# Design review of a minibinder against an Acidithiobacillus diguanylate cyclase/phosphodiesterase

The target is a diguanylate cyclase/phosphodiesterase from Acidithiobacillus, or possibly one domain of it.

Target sequence: MIVIHNQRVKSFIGALHSSAPFPALVTEPDAENSCHLGLWLLGEGKLQYGGNAALYRQLQERHARLHALAREAKALYDAGDKKGALQKGMDLERENEKLMALLKQ

Starting minibinder, 85 residues: SLREEKERKIREIRRRLERARRRIAKLPKKYTVIRNLYRVLARKFRKLERHAGDNPQWFFETADAIMFGLNILENAIRRAERAEQ

The two are predicted to dock like this:
Amino acid sequence: MIVIHNQRVKSFIGALHSSAPFPALVTEPDAENSCHLGLWLLGEGKLQYGGNAALYRQLQERHARLHALAREAKALYDAGDKKGALQKGMDLERENEKLMALLKQ
Amino acid sequence: SLREEKERKIREIRRRLERARRRIAKLPKKYTVIRNLYRVLARKFRKLERHAGDNPQWFFETADAIMFGLNILENAIRRAERAEQ
Repeated sequence: MIVIHNQRVKSFIGALHSSAPFPALVTEPDAENSCHLGLWLLGEGKLQYGGNAALYRQLQERHARLHALAREAKALYDAGDKKGALQKGMDLERENEKLMALLKQ
Repeated sequence: SLREEKERKIREIRRRLERARRRIAKLPKKYTVIRNLYRVLARKFRKLERHAGDNPQWFFETADAIMFGLNILENAIRRAERAEQ
């Protein structure tokens, strides 16, 4: 699951720099409940982290923030503000690092 | 063809969801994680069917995510069934 998730993040960042297609599931309105990591959190992730309500809530919040940053970056990209989109992409990468650190706890 | 590949994915996902539903119906109601994951995947599959003719990239990405979720669901069902033996 982590490998698939990080590949999707890398593909999204790559699309911000190029004409490549954006991964479809990153920017959907409910993506945090329907991407690979989201589905994992609902299943095995709930069993693994659900006993620590604070940690599980932090995972959900950071994951939702990650997708919100992706939507913002895509919106800037679609509006022609490529510099703004790339800056938002850097914010997304930093948020992903925090999310990965939580998953390692 | 592209259409044939989409139809095969839909048939496989439908079959796996139907089988999962029947297995879940035999489990005690305490397995709320399993039941919730099933509902999410079933809802996502209905959206996949409804929009199958739209964007091919979206279709196959969504189908792959559903199949990933089905793998998780089927494993969880299997563990629950063993626990109830």

All structures and binding outcomes described here are computed predictions, not measurements.

1. Binding with E18R is predicted to hold at about the starting level. Position 18 lies in the binder's first helix, where neither glutamate nor arginine makes a lasting contact with the target. That probably explains why reversing the charge matters so little. The starting design remains the incumbent, the best design so far and the basis for the next variant.

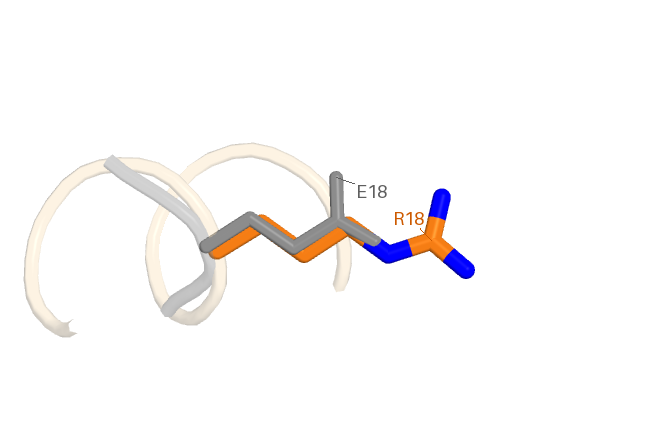
Close-up of E18R, with the old side chain in gray and the new one in orange; target residues, blue when shown, are too distant to be drawn here. Here and below, any dashes link polar atoms that lie close in one sampled model; the discussion ignores those that don't recur across predictions.

2. Introducing F68W is expected to lower binding to the target sharply. In the incumbent, Phe68 on the binder's third helix rests against the target's Met1, His36 and Trp40. With tryptophan there, the binder cannot be placed reliably on the target, so its new contacts are unknown. A plausible reading is that the site fits a phenyl ring and cannot accommodate the larger indole. Phe68 stays.

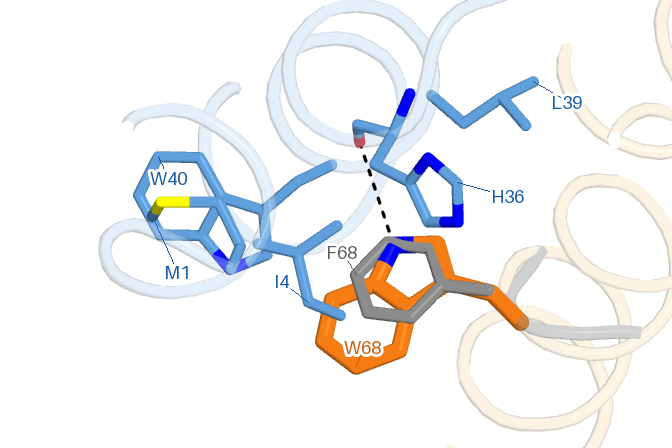
The F68W replacement, with target residues Met1, Ile4, His36, Leu39 and Trp40.

3. Here's what A76L does to this binder: it raises predicted affinity by a large margin. Ala76, in the third helix, has no stable contact with the target, whereas leucine reaches the target's Gly43. A helical glycine has no side chain and leaves the backbone around it exposed, so the longer nonpolar leucine probably covers a surface that alanine cannot reach. The A76L variant becomes the incumbent.

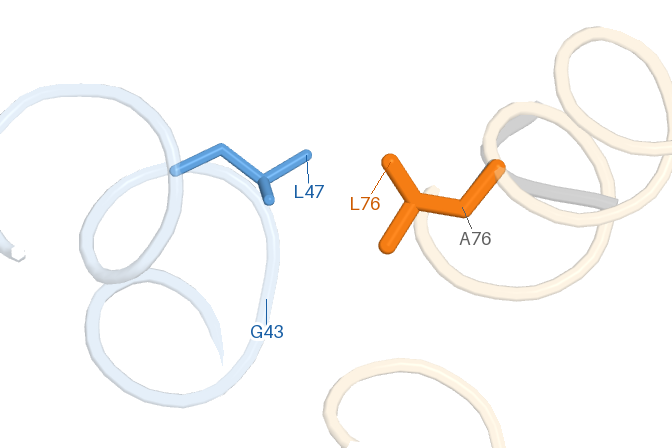
The A76L replacement, with target residues Gly43 and Leu47.

4. If the binder, now carrying Leu76, takes on E18R, its engagement with the target will likely be preserved. As before, neither side chain at this first-helix position is in steady contact with the target, and the sign of the charge appears unimportant. The incumbent keeps Glu18.

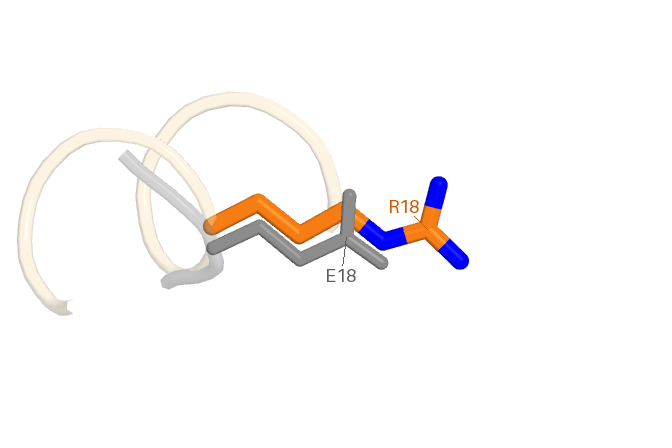
The E18R replacement, with no target residue near enough to be drawn.

5. Predicted binding with E61Q stays about the same. Glu61, in the binder's third helix, forms a salt bridge with the target's Arg8, lies against its loop residues Pro23, Ala24 and Leu25, and hydrogen bonds to the backbone of Ala24 and Leu25. Glutamine keeps only the packing and backbone hydrogen bond at Ala24. The salt bridge therefore seems to bring little net benefit, perhaps because it barely repays the cost of taking a charged group out of water. The replacement is not carried forward.

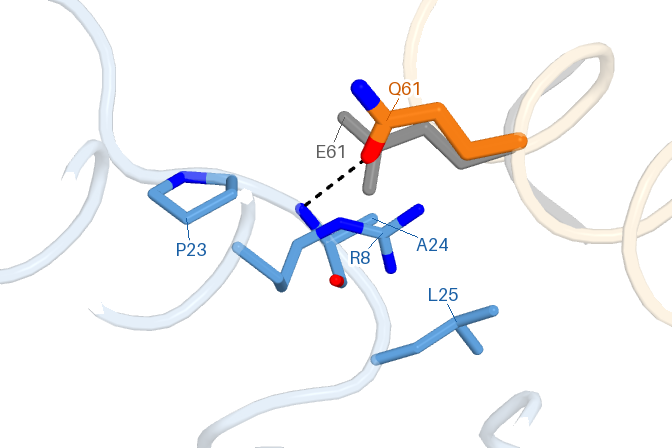
The E61Q replacement, with target residues Arg8, Pro23, Ala24 and Leu25.

6. Introducing F68I is predicted to weaken binding greatly. Isoleucine at this third-helix position still meets the target's His36 but loses the contacts that phenylalanine makes with Met1 and Trp40. Nonpolar character alone is apparently insufficient: a shorter, branched side chain lacks the reach and flat face that let a ring span these residues. The incumbent retains Phe68.

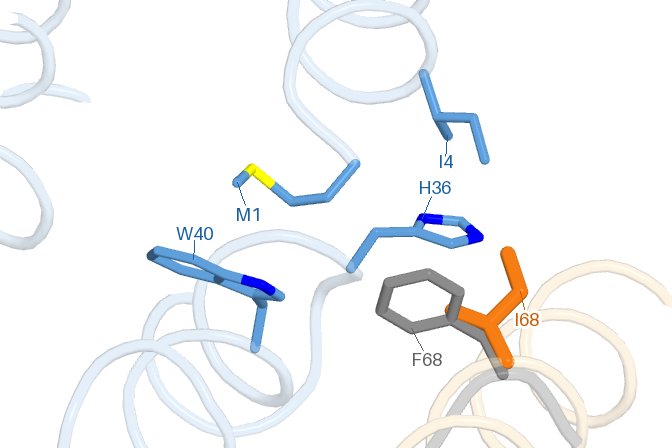
The F68I replacement, with target residues Met1, Ile4, His36 and Trp40.

7. The effect of F68P on this binder is a steep fall in computed affinity. No dependable bound arrangement emerges for the variant. Proline removes the ring that sits against the target's Met1, His36 and Trp40, and it lacks the amide hydrogen needed for regular helical bonding. Lost packing, a distorted third helix or both could be responsible. The incumbent is unchanged.

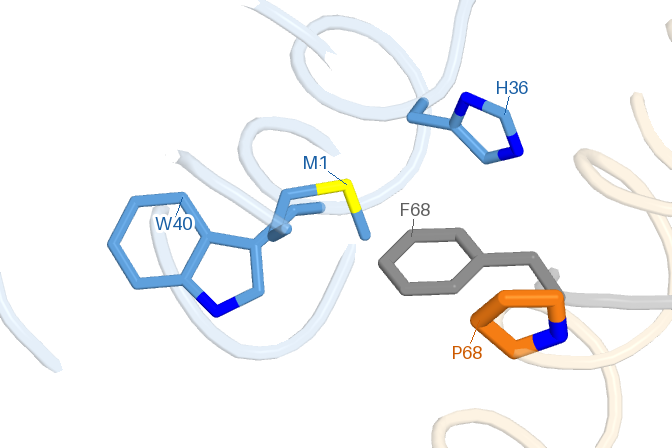
The F68P replacement, with target residues Met1, His36 and Trp40.

8. If the binder takes on E61K, its engagement with the target is expected to be severely impaired. Lysine still lies against the target's Ala24 and Leu25, but it puts a positive charge beside Arg8, where glutamate forms a salt bridge. Nearby, the binder's Gln57 loses its hydrogen bond to the backbone of target Phe22, and the binder's Trp58 loses contact with Ala24. Since neutral glutamine is tolerated, charge repulsion is a likelier cause than the missing salt bridge. The variant is set aside.

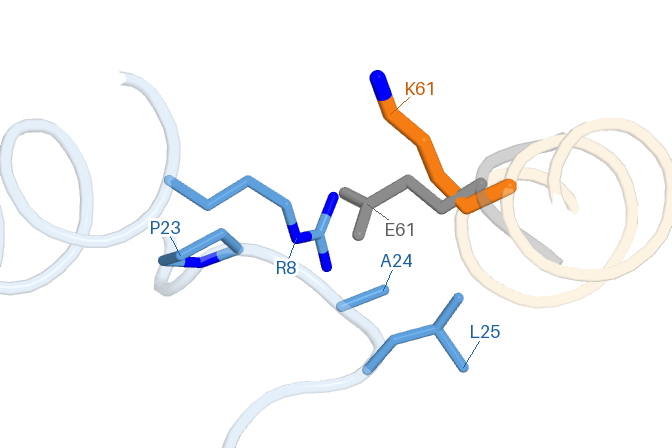
The E61K replacement, with target residues Arg8, Pro23, Ala24 and Leu25.

9. Modelled binding with N36F worsens. Asn36, in the binder's second helix, only grazes the target's Leu42, while phenylalanine settles against it. An added nonpolar contact would ordinarily look favorable, so the contacts do not explain the decline. The incumbent keeps Asn36.

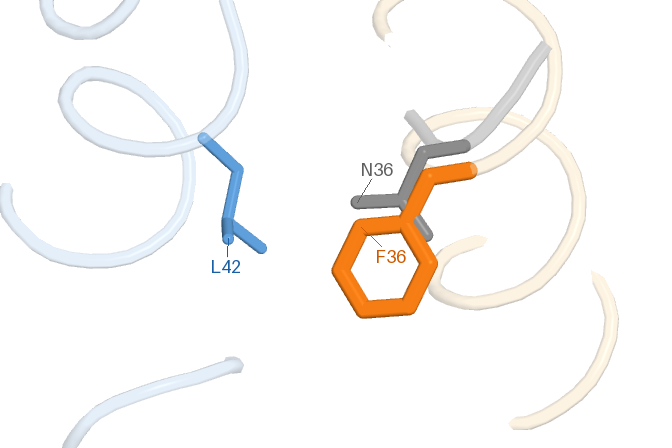
The N36F replacement, with target residue Leu42.

10. Introducing I72V is predicted to leave binding to the target essentially intact. Ile72, in the binder's third helix, presses against the target's Trp40. Valine, shorter by a carbon, only brushes Trp40, Gly43 and Glu44. Close packing from this position thus seems dispensable, at least when a similar branched, nonpolar side chain takes its place. With no clear gain, Ile72 stays.

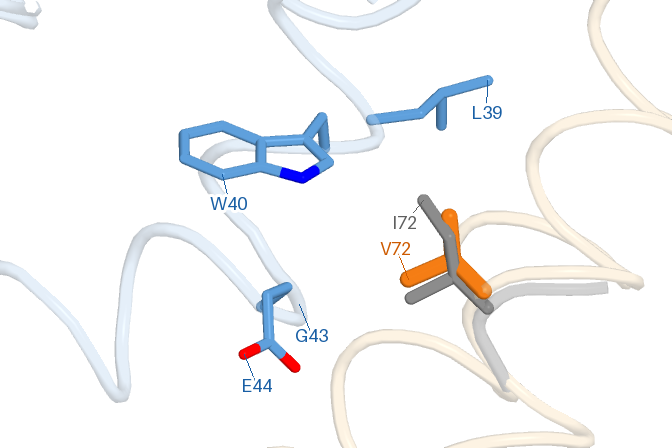
The I72V replacement, with target residues Leu39, Trp40, Gly43 and Glu44.

11. What G69W does to this binder is lower its predicted affinity drastically. Gly69, in the third helix, makes only glancing contact with the target's Leu39, and the tryptophan variant has no trustworthy placement on the target. If even glycine comes within touching distance, there is probably too little room for an indole ring, which would push the helices of the two proteins apart. Gly69 is retained.

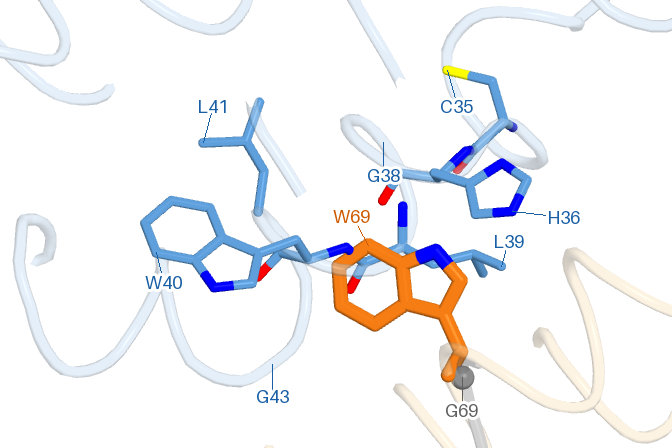
The G69W variant laid onto the earlier design's pose, with target residues including His36, Leu39, Trp40 and Gly43.

12. If the binder takes on W58L, its modelled engagement with the target is preserved. Trp58, in the third helix, contacts the target's Ala24, while leucine contacts Ala24, Leu25 and Glu28. The binder's Gln57 also comes to rest on Ala24, and its Glu61 stops packing against Leu25. These shifts along the target loop may roughly cancel, and an aromatic ring appears unnecessary here. The incumbent keeps Trp58.

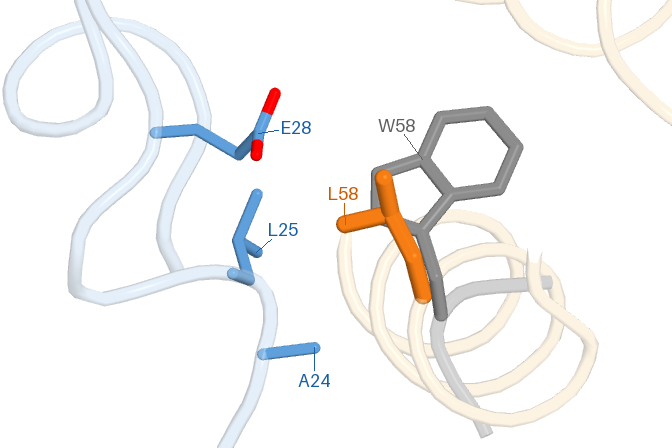
The W58L replacement, with target residues Ala24, Leu25 and Glu28.

13. Binding with N36Y is predicted to worsen. Like phenylalanine, tyrosine turns a faint touch between the binder's second helix and the target's Leu42 into real packing, and again the contacts do not account for the loss. Together the two variants suggest that a bulky ring is poorly suited to this position, with or without a hydroxyl group. Asn36 stays.

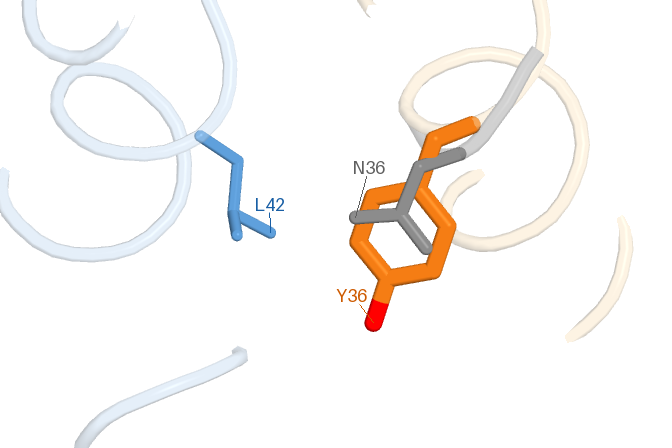
The N36Y replacement, with target residue Leu42.

14. Introducing E61V is expected to raise binding to the target. Valine gives up glutamate's salt bridge to target Arg8, its contact with Pro23 and its hydrogen bonds to the loop backbone, but stays packed against Ala24 and Leu25. The binder's Gln57 gains a hydrogen bond to the backbone of Ala24. A compact nonpolar side chain may suit this patch because it covers Ala24 and Leu25 without burying a polar group, as glutamate and glutamine might, or repelling Arg8, as lysine would. This variant, carrying A76L and E61V, becomes the incumbent.

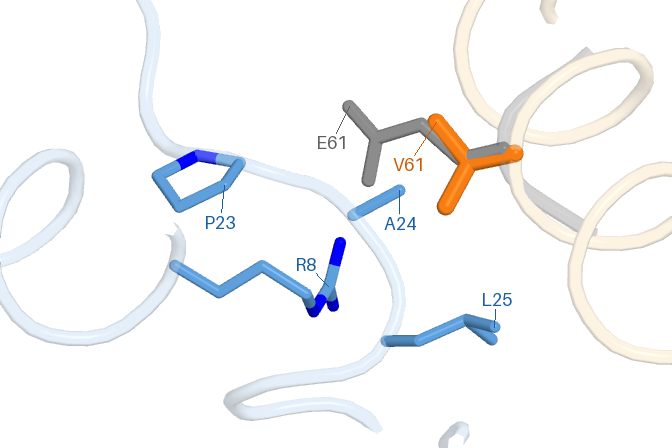
The E61V replacement, with target residues Arg8, Pro23, Ala24 and Leu25.

15. Here's what G53N does to this binder: it keeps computed affinity about unchanged. Position 53, in the second helix, has no persistent contact with the target as either glycine or asparagine, so the added amide presumably has little bearing on the interface. The incumbent keeps Gly53.

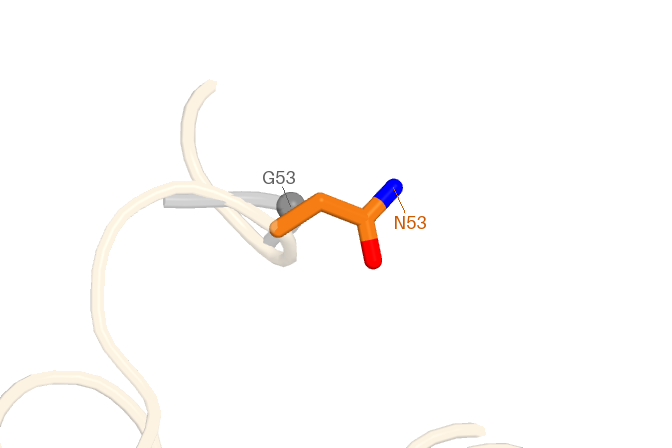
The G53N replacement, with no target residue close enough to be shown.

16. If the binder takes on N36V, its engagement with the target is predicted to be maintained. The light touch between the binder's Asn36 and the target's Leu42 disappears, and valine makes no steady contact in its place. This second-helix position seems to contribute little, tolerating a small side chain better than either aromatic one. The replacement is not adopted.

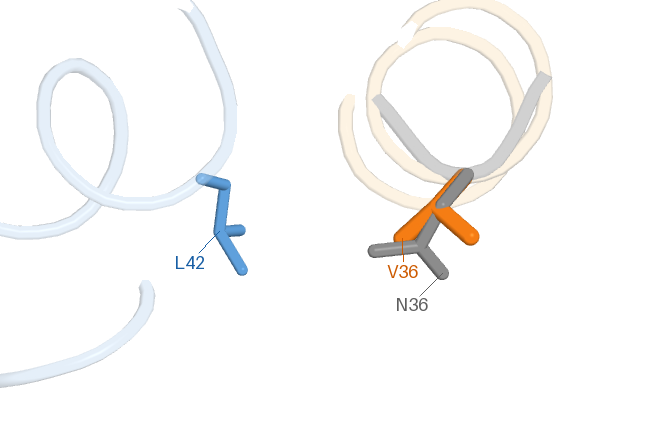
The N36V replacement, with target residue Leu42.

17. Predicted binding with K44N improves. Lys44, in the binder's second helix, forms a salt bridge with the target's Asp30 and both touches and hydrogen bonds to Ser34. Asparagine instead hydrogen bonds to the backbone of target Asn33, while the binder's Arg43 takes over the salt bridge to Asp30. The gain may come from a shorter, less flexible side chain bonding to the backbone while its neighbor preserves the charge pairing, though the two effects cannot be separated. K44N joins A76L and E61V in the new incumbent.

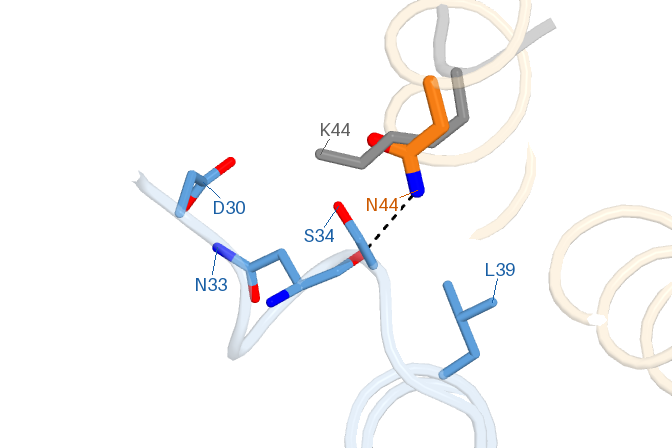
The K44N replacement, with target residues Asp30, Asn33, Ser34 and Leu39.

18. Introducing D64L is predicted to lower binding to the target substantially. At this third-helix position, aspartate and leucine alike only skim the target's His36, so the direct contacts do not explain the drop. Elsewhere, the binder loses the packing of its Val33 on target Gly43, the packing of its Ala65 on target His36, and the salt bridge from its Arg43 to target Asp30. In exchange, its Asn44 meets target Ser34, and its Lys47 and Trp58 form a salt bridge and a hydrogen bond, respectively, with target Glu28. Such scattered changes suggest that the binder settles into a less favorable position. Asp64 stays.

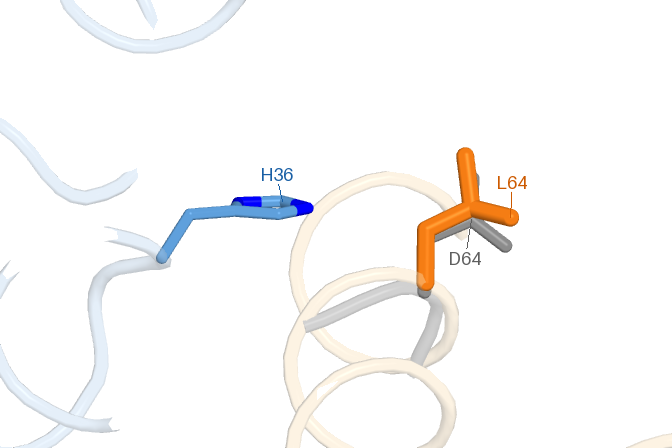
The D64L replacement, with target residue His36.

The best design overall carries A76L, E61V and K44N. It is predicted to bind far better than the starting design, and its interface is modelled with confidence.

Final sequence: SLREEKERKIREIRRRLERARRRIAKLPKKYTVIRNLYRVLARNFRKLERHAGDNPQWFFVTADAIMFGLNILENLIRRAERAEQ

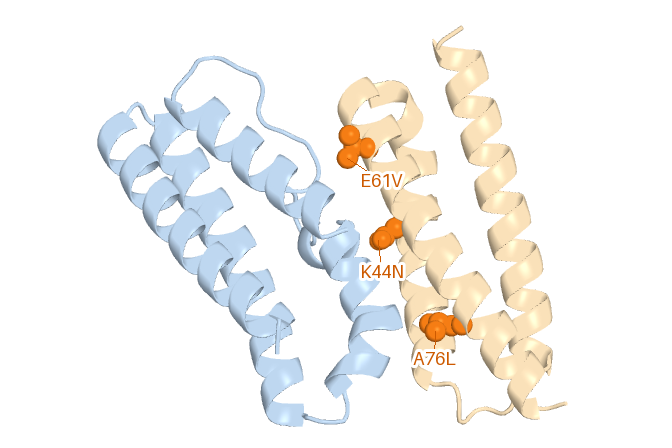
The whole final complex, with the target in pale blue, the binder in pale orange and the side chains that differ from the start as orange spheres.

The predictions favor a binder whose second and third helices lay closely fitted nonpolar side chains along the target's helical surface from His36 to Leu47. Binder position 68 calls for phenylalanine, against the target's Met1, His36 and Trp40, and position 76 for leucine, over the target's Gly43. Position 72 accepts isoleucine or valine. In the final model, the binder's Val33, Val40, Leu41 and Ala65 add further packing, and its Asn75 and Arg79 make polar contacts with the target's Glu44, although no variant tests these positions.

At the target loop around Ala24 and Leu25, the predictions favor a compact valine at binder position 61 and accept tryptophan or leucine at 58. Near the target's Asn33, they favor asparagine at binder position 44, with the binder's Arg43 paired to the target's Asp30.

On the binder, they argue against tryptophan, isoleucine or proline at 68, a bulky side chain in place of Gly69, a positive charge at 61 beside the target's Arg8, aromatic rings at 36, and leucine in place of Asp64. The replacements tried away from the interface, at 18 and 53, make little difference. Predicted binding to this target appears to depend more on a side chain's size, shape and charge suiting its site than on simply adding contacts.